# Mutating an antibody Fv against an acyl carrier protein

The target is an acyl carrier protein from Actinomycetes: MQAIAERVSVLLSDQFKVKPETIASEVTLGKLSFDSLVLIELGLVLDKEFGVEIADGELTEQHTLDDLVQLLSAKGAAV

The starting Fv, with each chain numbered sequentially: VH: QVQLQQSGPRLVRPSQTLSLTCAISGDSITRSYIAWSWIRQSPSRGLEWLGRTLYHGQWINDYAVSVKSRITVNPDTSRNQFTLQLNSVTPEDTALYYCARDTFTESGIYTDYWGQGTLVTVSS VL: QSALTQPASVSGSPGQSITISCTGTSSNIGARDAVSWYQQHPDKAPKVLLYDVSKRPSGVSSRFSGSKSGNTASLTISGLQAEDQADYHCSSVDRSYKTVFGGGTKLTVL

In silico complex, binder last:
């Protein structure tokens, strides 16, 4: 959980240029300006990084960062 | 092997709607991380991306600002094809039109397959 | 008035290396590593040579290489061959995932 959360935070800041100070567990992807097209890219990045399969439309703007970490953990991600 | 086969009229009158169809073989229009674009080419403007449609849990359309008010790209899953409709054409819309397959990567989008091209002339 | 600026033409002799530049802005080339290059022979559709700045699709010769610095991307063709004579187009996506193209460069192999 904590290791997955840290890896996700690094991906958001490095790849997607999200300011580190805005990354918090209750912040939604929509609040971080992840629209439908950016979510497609995020799905590809998470698949590569965690070796998990993200189904089409599985990521939404309403997901919080905590929701995303829980999703990855449920798919067997280990960091 | 992916192939894109274009069809549609080659002559369109000013103020009418330009309509082209792209049939897909060797791939599905709903393939994950794939989008379907229309791109045109003219001597004066070079290559110009017009818009794309893609399925990612729902249908998403994205259009170039220059044509956004006039363009529609429609998927047809039952026929595995997609169409371009460009309204209110003028002679400046005369160009060689391509349909194309785009692939999303971790970094962006690129175009890996192109149709054969259709020269559309807008003239009285 | 293309979104990306390329030289109108370049030339080289067989066996030489040439470089084609593609200059954009901080909103496209500078914003992401998503530059692609397309080769177009006369009366043919474009064909992808490189994507994501420097990646080659299967079947594309290693003579084609790419790089980026700031807002400028470069295509380098080493060991020029007669069949390399063609038009070359650069492309990127902007921050809104809109695809943009350069004006194209005509390569002549002398």
């Amino acid at each position: 959980m904590q290791a997955i959360a840290e890896r996700v935070s690094v991906l958001l800041s490095d790849q997607f240029k999200v300011k580190p100070e805005t990354i918090a567990s209750e912040v939604t992807l929509g609040k971080l300006s992840f629209d439908s097209l950016v979510l497609i890219e995020l799905g590809l990045v998470l698949d590569k990084e965690f070796g998990v399969e993200i189904a089409d439309g599985e990521l939404t703007e309403q997901h919080t960062l905590d929701d995303l970490v829980q999703l990855l953990s449920a798919k067997g991600a280990a960091v | 092997q992916v192939q894109l086969q274009q069809s549609g009229p080659r002559l369109v009158r000013p103020s009418q709607t330009l309509s082209l169809t792209c049939a897909i073989s060797g791939d599905s229009i709903t393939r994950s991380y794939i989008a379907w674009s229309w791109i045109r080419q003219s001597p004066s403007r070079g290559l110009e991306w017009l818009g794309r449609t893609l399925y990612h849990g729902q249908w998403i359309n994205d259009y170039a600002v220059s044509v956004k008010s006039r363009i529609t790209v429609n998927p047809d899953t039952s026929r595995n094809q997609f169409t371009l409709q460009l309204n209110s054409v003028t002679p400046e819309d005369t160009a060689l039109y391509y349909c194309a397959r785009d692939t999303f990567t971790e970094s962006g989008i690129y175009t890996d397959y192109w149709g054969q091209g259709t020269l559309v002339t807008v003239s009285s | 008035q293309s979104a990306l600026t390329q030289p109108a033409s370049v030339s080289g002799s067989p066996g030489q290396s040439i470089t084609i530049s593609c200059t954009g802005t901080s909103s496209n080339i500078g914003a992401r590593d998503a530059v692609s290059w397309y080769q177009q022979h006369p009366d043919k559709a474009p064909k992808v040579l490189l994507y994501d700045v420097s990646k080659r699709p299967s079947g594309v010769s290693s003579r084609f290489s790419g790089s980026k610095s700031g807002n400028t991307a470069s295509l380098t063709i080493s060991g020029l061959q007669a069949e390399d004579q063609a038009d070359y187009h650069c492309s990127s996506v902007d921050r809104s995932y809109k695809t943009v193209f350069g004006g194209g460069t005509k390569l002549t192999v002398l």

Every verdict on binding comes from a predicted interface score, and the structures too are computed rather than measured.

Mutant 1. Changing heavy tyrosine 55 to lysine and heavy glycine 57 to aspartate, both in CDR-H2, is predicted to be tolerated, with no real gain. Both positions only graze the target's Asp56–Gly57 loop, before and after, which may be why the new charges matter little. Target Asp56 trades its hydrogen bond with heavy Ser32 for one with the backbone of heavy Tyr33. The starting Fv remains the working design.

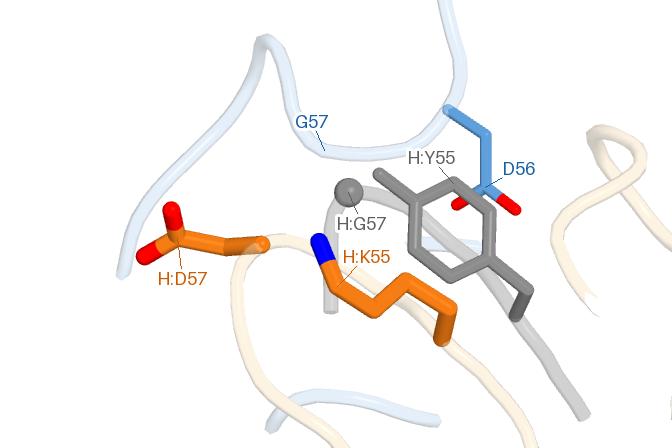
Heavy tyrosine 55 to lysine and glycine 57 to aspartate near target Asp56 and Gly57, with old side chains gray, new ones orange and target residues blue. Throughout, dashed lines are the polar contacts of just the one model drawn; the text follows the consensus of the predictions, so the two can differ.

Mutant 2. Heavy tyrosine 33 to phenylalanine in CDR-H1, with heavy phenylalanine 104 to isoleucine in CDR-H3, gives a far poorer predicted binder. The original rings cover a hydrophobic helical patch: Tyr33 lies against target Ile40 and Leu44, and Phe104 against target Leu37 and Ile40. The mutant cannot be placed reliably on the target. The missing hydroxyl, the missing ring or both could be responsible.

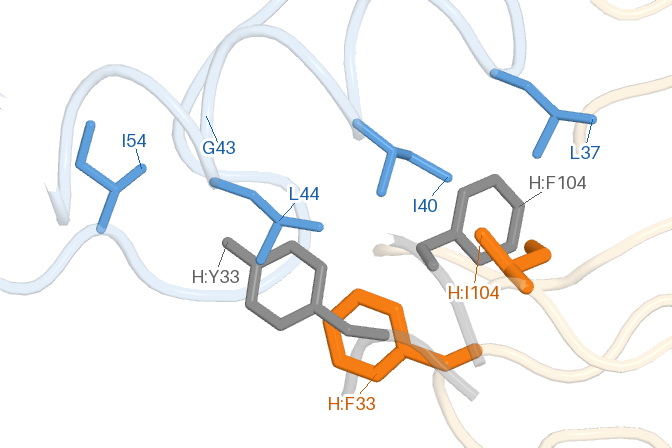
Heavy tyrosine 33 to phenylalanine and phenylalanine 104 to isoleucine, with target Leu37, Ile40 and Leu44.

Mutant 3. Pairing heavy tyrosine 33 to alanine with heavy phenylalanine 104 to tyrosine is predicted to be severely damaging. Again no trustworthy complex emerges. Alanine removes the ring that covers target Ile40 and Leu44, while tyrosine brings a polar hydroxyl to a greasy site, but their effects cannot be separated.

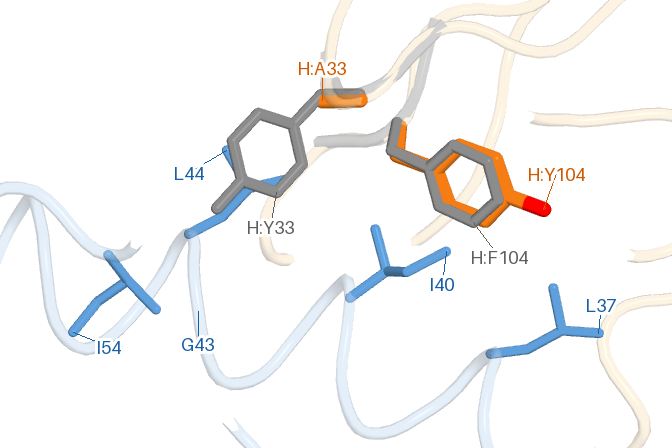
Heavy tyrosine 33 to alanine and phenylalanine 104 to tyrosine, overlaid on the earlier pose beside target Leu37, Ile40 and Leu44.

Mutant 4. Heavy threonine 105 to valine, in CDR-H3, leaves the design level by the score. Threonine only brushes target Leu44, and the similarly shaped valine brushes target Glu41 as well, so the hydroxyl seems to contribute little. Heavy Leu54 gains contact with target Leu37, but the mutation is not kept.

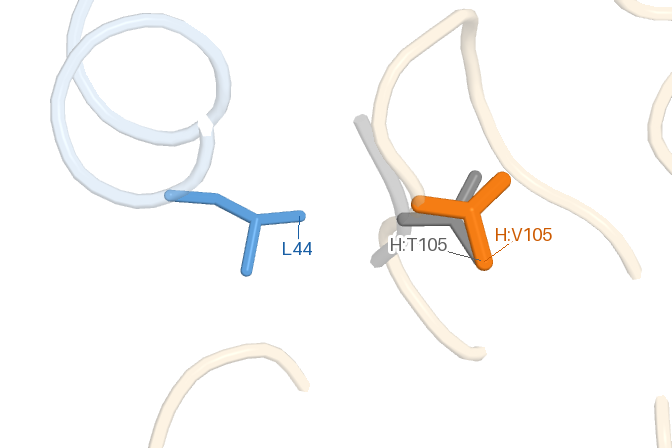
Heavy threonine 105 to valine beside target Leu44.

Mutant 5. Mutating heavy glycine 57 to tyrosine makes a much poorer predicted binder. The glycine skims target Asp56 and Gly57, whereas the mutant has no dependable binding position. Since aspartate is tolerated here in mutant 1, glycine itself is not required, and the bulk of the ring is the likelier problem.

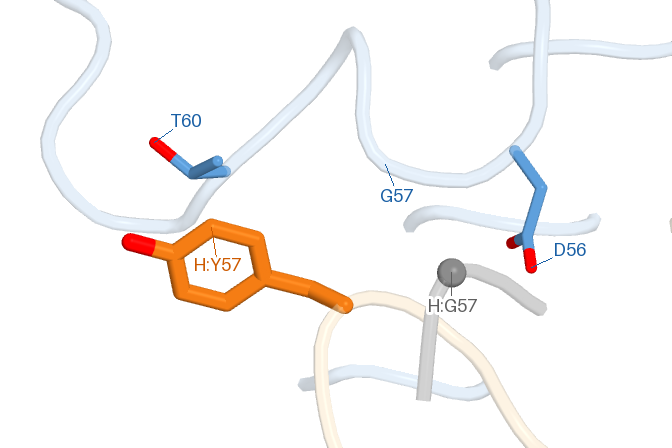
Heavy glycine 57 to tyrosine near target Asp56, Gly57 and Thr60.

Mutant 6. Light tyrosine 97 to leucine, in CDR-L3, is predicted to be strongly advantageous. Tyrosine rests on target Leu37, Val38 and Glu41 and hydrogen-bonds to the glutamate, while leucine keeps just the hydrophobic partners. Heavy Leu54 and Ile60 now meet target Leu37, and heavy Phe104 lets go of it. A smaller aliphatic side chain may let both chains settle around this helix, outweighing the lost bond. This becomes the working design.

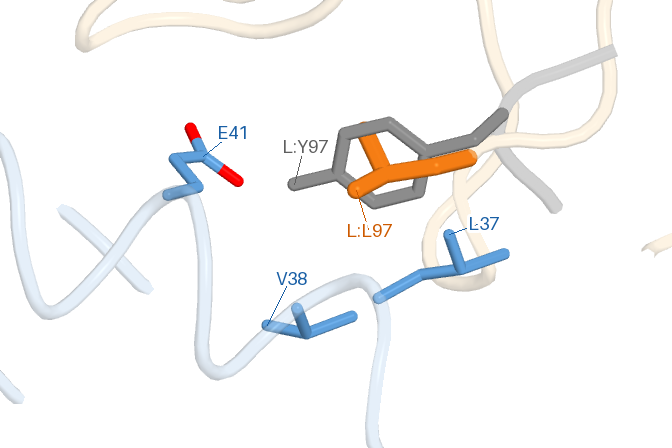
Light tyrosine 97 to leucine with target Leu37, Val38 and Glu41.

Mutant 7. With heavy histidine 56 changed to tyrosine in CDR-H2, the design is inferior by the score. Tyrosine retains histidine's contacts with target Ile40 and Asp56 and extends to target Gly57, but heavy Ile60 comes off target Leu37. The larger ring may gain its reach at the expense of neighboring packing.

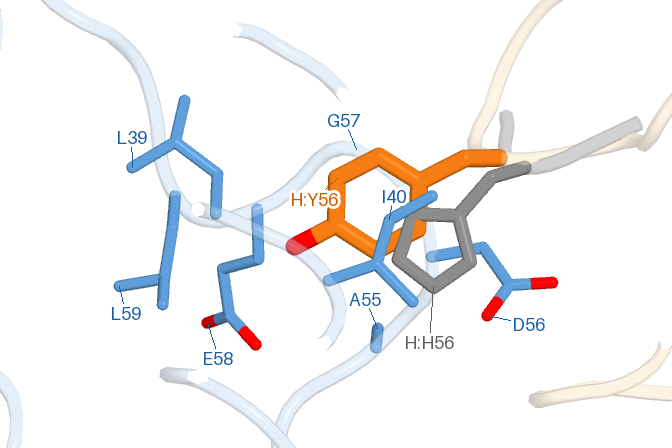
Heavy histidine 56 to tyrosine with target Ile40, Asp56 and Gly57.

Mutant 8. Heavy glutamate 106 to serine, in CDR-H3, is predicted to be tolerated. In the working design, the glutamate lies along target Leu44, Val45 and Lys48, forms a salt bridge with the lysine and hydrogen-bonds through its backbone to target Gln15. Serine loses only the lysine interactions. The salt bridge thus appears worth little, as is common where water competes for the charges. The working design is unchanged.

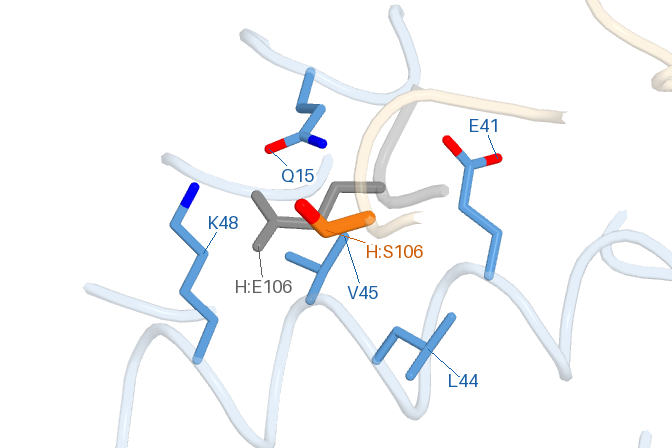
Heavy glutamate 106 to serine with target Gln15, Leu44, Val45 and Lys48.

Mutant 9. Combining heavy tyrosine 55 to alanine with light alanine 31 to glutamate, in CDR-L1, gives neither a better nor a poorer predicted binder. Heavy position 55 stays at the fringe of target Asp56, suggesting that its ring is dispensable. Light Glu31 lies more closely against target Lys17 than alanine does, without forming a salt bridge. Neither mutation is kept.

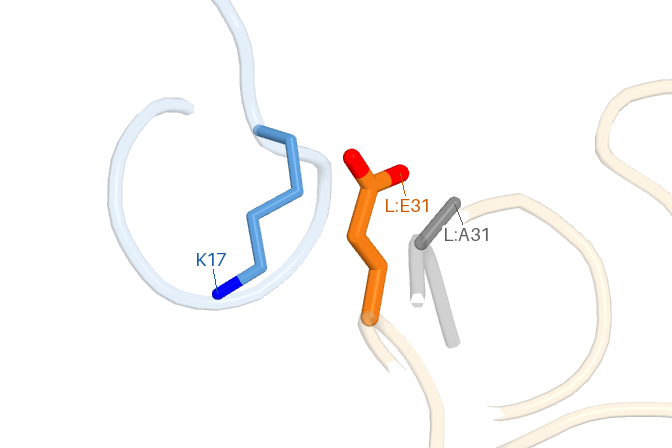
Light alanine 31 to glutamate beside target Lys17.

Mutant 10. Heavy glycine 108 to lysine, in CDR-H3, is predicted to be highly damaging. Despite its complementary charge, lysine hardly engages target Glu41, just like glycine. Meanwhile heavy Glu106 loses its backbone bond to target Gln15 and its contact with target Val45. The loop may need glycine's small size or backbone freedom to hold its shape.

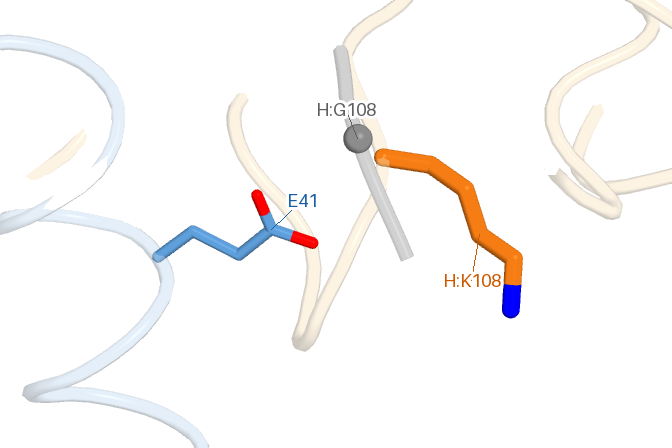
Heavy glycine 108 to lysine beside target Glu41.

Mutant 11. Changing light arginine 32 to phenylalanine, in CDR-L1, yields a better predicted binder. Arginine's salt bridge with target Glu41 disappears, and phenylalanine only grazes target Gln15. However, the backbone of heavy Ser107 now bonds to that glutamate, and heavy Phe104 returns to target Leu37, while heavy Ile60 and Glu106 release target Leu37 and Val45, respectively. The benefit may be indirect, with CDR-H3 taking over the glutamate. The mutation joins the working design.

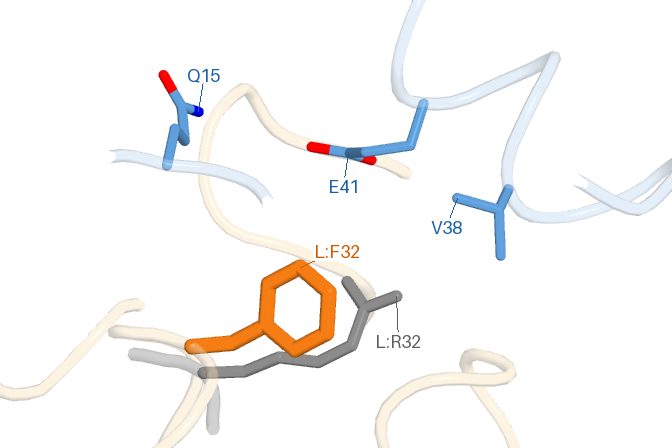
Light arginine 32 to phenylalanine with target Gln15, Val38 and Glu41.

Mutant 12. Heavy glutamate 106 to alanine, together with light arginine 95 to leucine in CDR-L3, is superior by the score. Alanine gives up the salt bridge but still touches target Lys48 and keeps the backbone bond to target Gln15. Whereas light Arg95 scarcely reaches target Val38, Leu95 settles against target Lys17, as does light Ala31. Removing a positive charge near that lysine plausibly helps, though this pair alone cannot assign credit. Both mutations are carried forward.

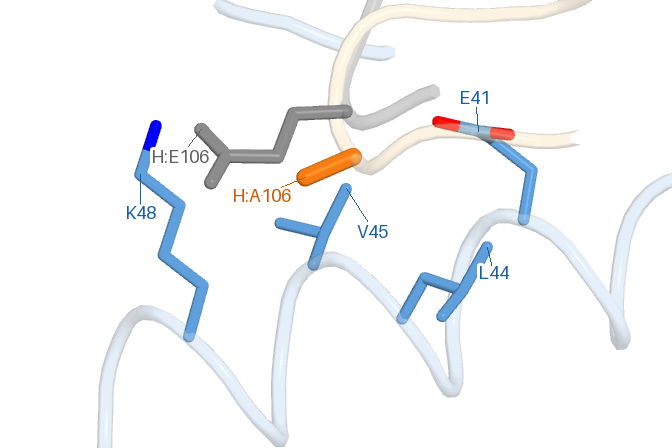
Heavy glutamate 106 to alanine with target Glu41, Leu44, Val45 and Lys48.

Mutant 13. The combination of heavy histidine 56 to asparagine and light leucine 95 to serine is predicted to be damaging. Asparagine still meets target Ile40 and Asp56, but serine largely withdraws from target Lys17, which bonds instead to the backbone of light Ser26. Hydrogen bonds from heavy Ser32, Ala106 and Ser107 to target Asp56, Gln15 and Glu41, respectively, are lost. Either mutation could underlie these scattered changes.

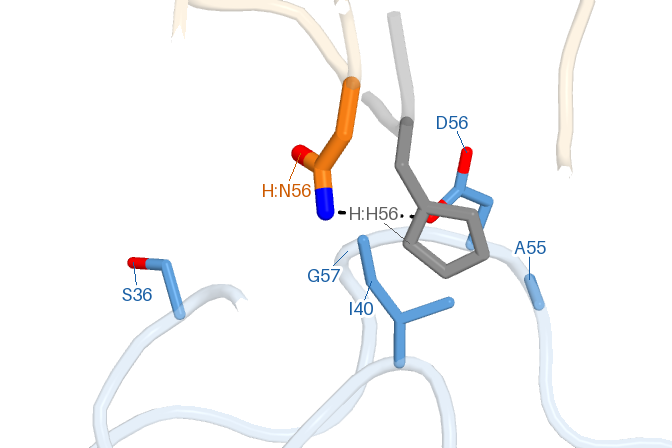
Heavy histidine 56 to asparagine with target Ser36, Ile40 and Asp56.

Mutant 14. Heavy histidine 56 to arginine is far inferior by the score. Arginine keeps the contacts with target Ile40 and Asp56 and adds a salt bridge to the aspartate, while heavy Ala106 loses its backbone bond to target Gln15. These contacts do not explain so large a drop, although the tyrosine result also suggests that larger side chains fit poorly here.

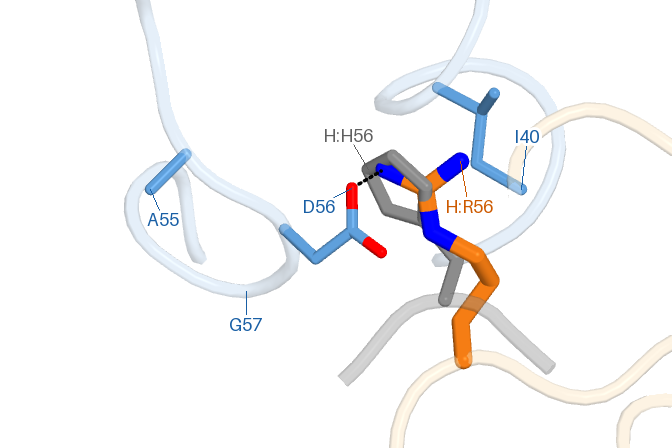
Heavy histidine 56 to arginine with target Ile40 and Asp56.

Mutant 15. Taking heavy alanine 106 to serine is predicted to be neutral. Both residues touch target Lys48 and bond through the backbone to target Gln15, so the added hydroxyl appears to have nothing to do. The working design keeps alanine.

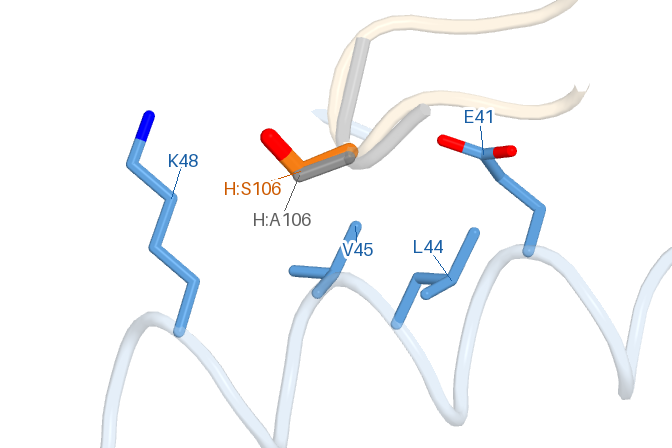
Heavy alanine 106 to serine with target Leu44, Val45 and Lys48.

Mutant 16. Reverting light leucine 97 to tyrosine produces a poorer predicted binder. Leucine by now covers target Leu37, Val38 and Glu41. Tyrosine misses target Leu37, as does heavy Leu54, and the backbones of heavy Ser107 and Gly108 lose their bonds to target Glu41. As mutant 6 suggests, the ring seems to hinder the heavy chain's fit against the helix.

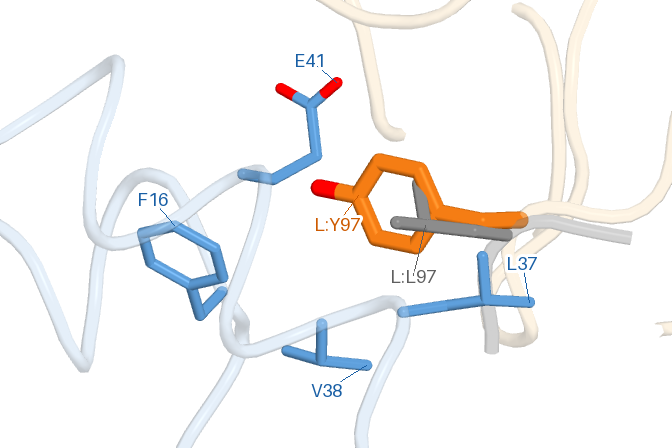
Light leucine 97 to tyrosine with target Leu37, Val38 and Glu41.

Mutant 17. On its own, heavy histidine 56 to asparagine is predicted to be tolerated. Asparagine holds target Ile40 but leaves target Asp56. Heavy Ser32 and Ala106 lose their hydrogen bonds, perhaps offset by new ones from heavy Tyr33 to the backbone of target Ile54 and Asp56. This points to light Ser95, alone or combined with the asparagine, as the liability in mutant 13. The working design keeps histidine.

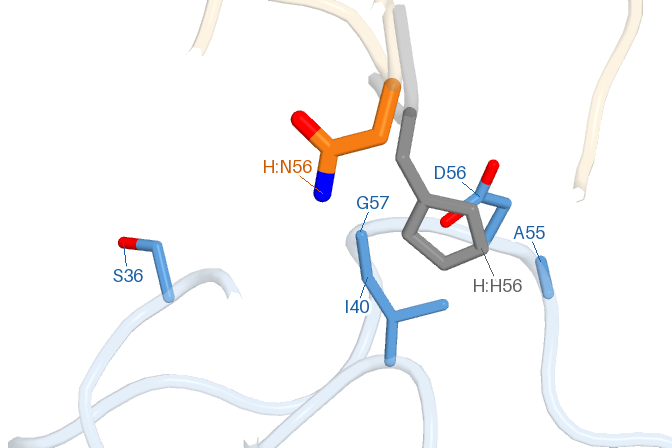
Heavy histidine 56 to asparagine near target Ile40, Asp56 and Gly57.

Mutant 18. Heavy leucine 54 to tryptophan, in CDR-H2, is predicted to be severely damaging. Leucine fits against target Leu37 and Ile40, whereas the mutant yields no reliable complex. Tryptophan is also hydrophobic, but is probably too large for this already occupied patch.

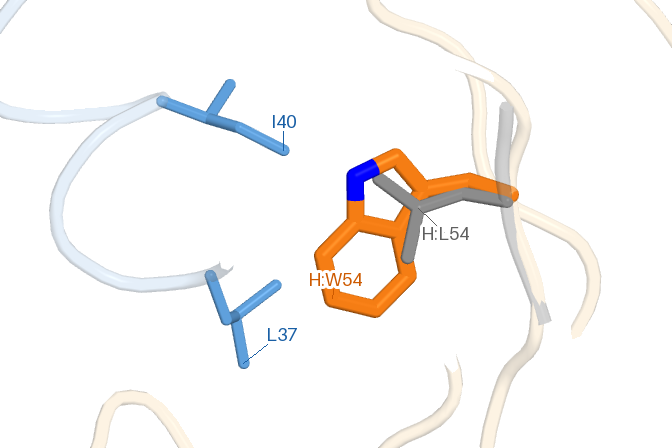
Heavy leucine 54 to tryptophan, overlaid on the earlier pose beside target Leu37 and Ile40.

The best design overall is mutant 12: VH: QVQLQQSGPRLVRPSQTLSLTCAISGDSITRSYIAWSWIRQSPSRGLEWLGRTLYHGQWINDYAVSVKSRITVNPDTSRNQFTLQLNSVTPEDTALYYCARDTFTASGIYTDYWGQGTLVTVSS VL: QSALTQPASVSGSPGQSITISCTGTSSNIGAFDAVSWYQQHPDKAPKVLLYDVSKRPSGVSSRFSGSKSGNTASLTISGLQAEDQADYHCSSVDLSLKTVFGGGTKLTVL

It carries heavy glutamate 106 to alanine, light arginine 32 to phenylalanine, light arginine 95 to leucine and light tyrosine 97 to leucine. It is a far better predicted binder than the starting Fv, and its interface is modelled with confidence.

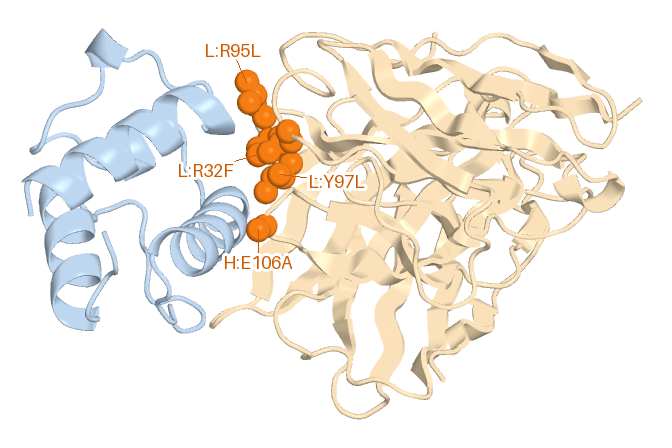
The final complex, with the target pale blue, the binder pale orange and side chains that differ from the start as orange spheres.

Against this target, the predictions favor closely fitted hydrophobic cover for the helical surface formed by its Leu37, Val38, Ile40 and Leu44. Heavy Tyr33 and Phe104 supply aromatic rings, though they are only tested together, while heavy position 54 and light position 97 prefer leucine to the larger aromatics tried. Beside target Gln15, Phe16 and Lys17, the favored design has nonpolar side chains in place of arginines: light Phe32 rests on the first two in the final model, and light Leu95 on the lysine.

The favored polar contacts are hydrogen bonds, from the backbone of heavy residues 106 to 108 to target Gln15 and Glu41, and from heavy Ser32 to target Asp56. Heavy position 108 is best left as glycine, and heavy position 56 suits a modest polar side chain such as histidine or asparagine. Heavy positions 55, 105 and 106 accept the substitutions tried.

The predictions argue against large side chains at heavy positions 54, 56, 57 and 108, and against choosing a residue merely to match a target charge. Salt bridges to target Glu41 and Lys48 are dispensable in these models, and the one gained with target Asp56 comes with a far poorer predicted binder.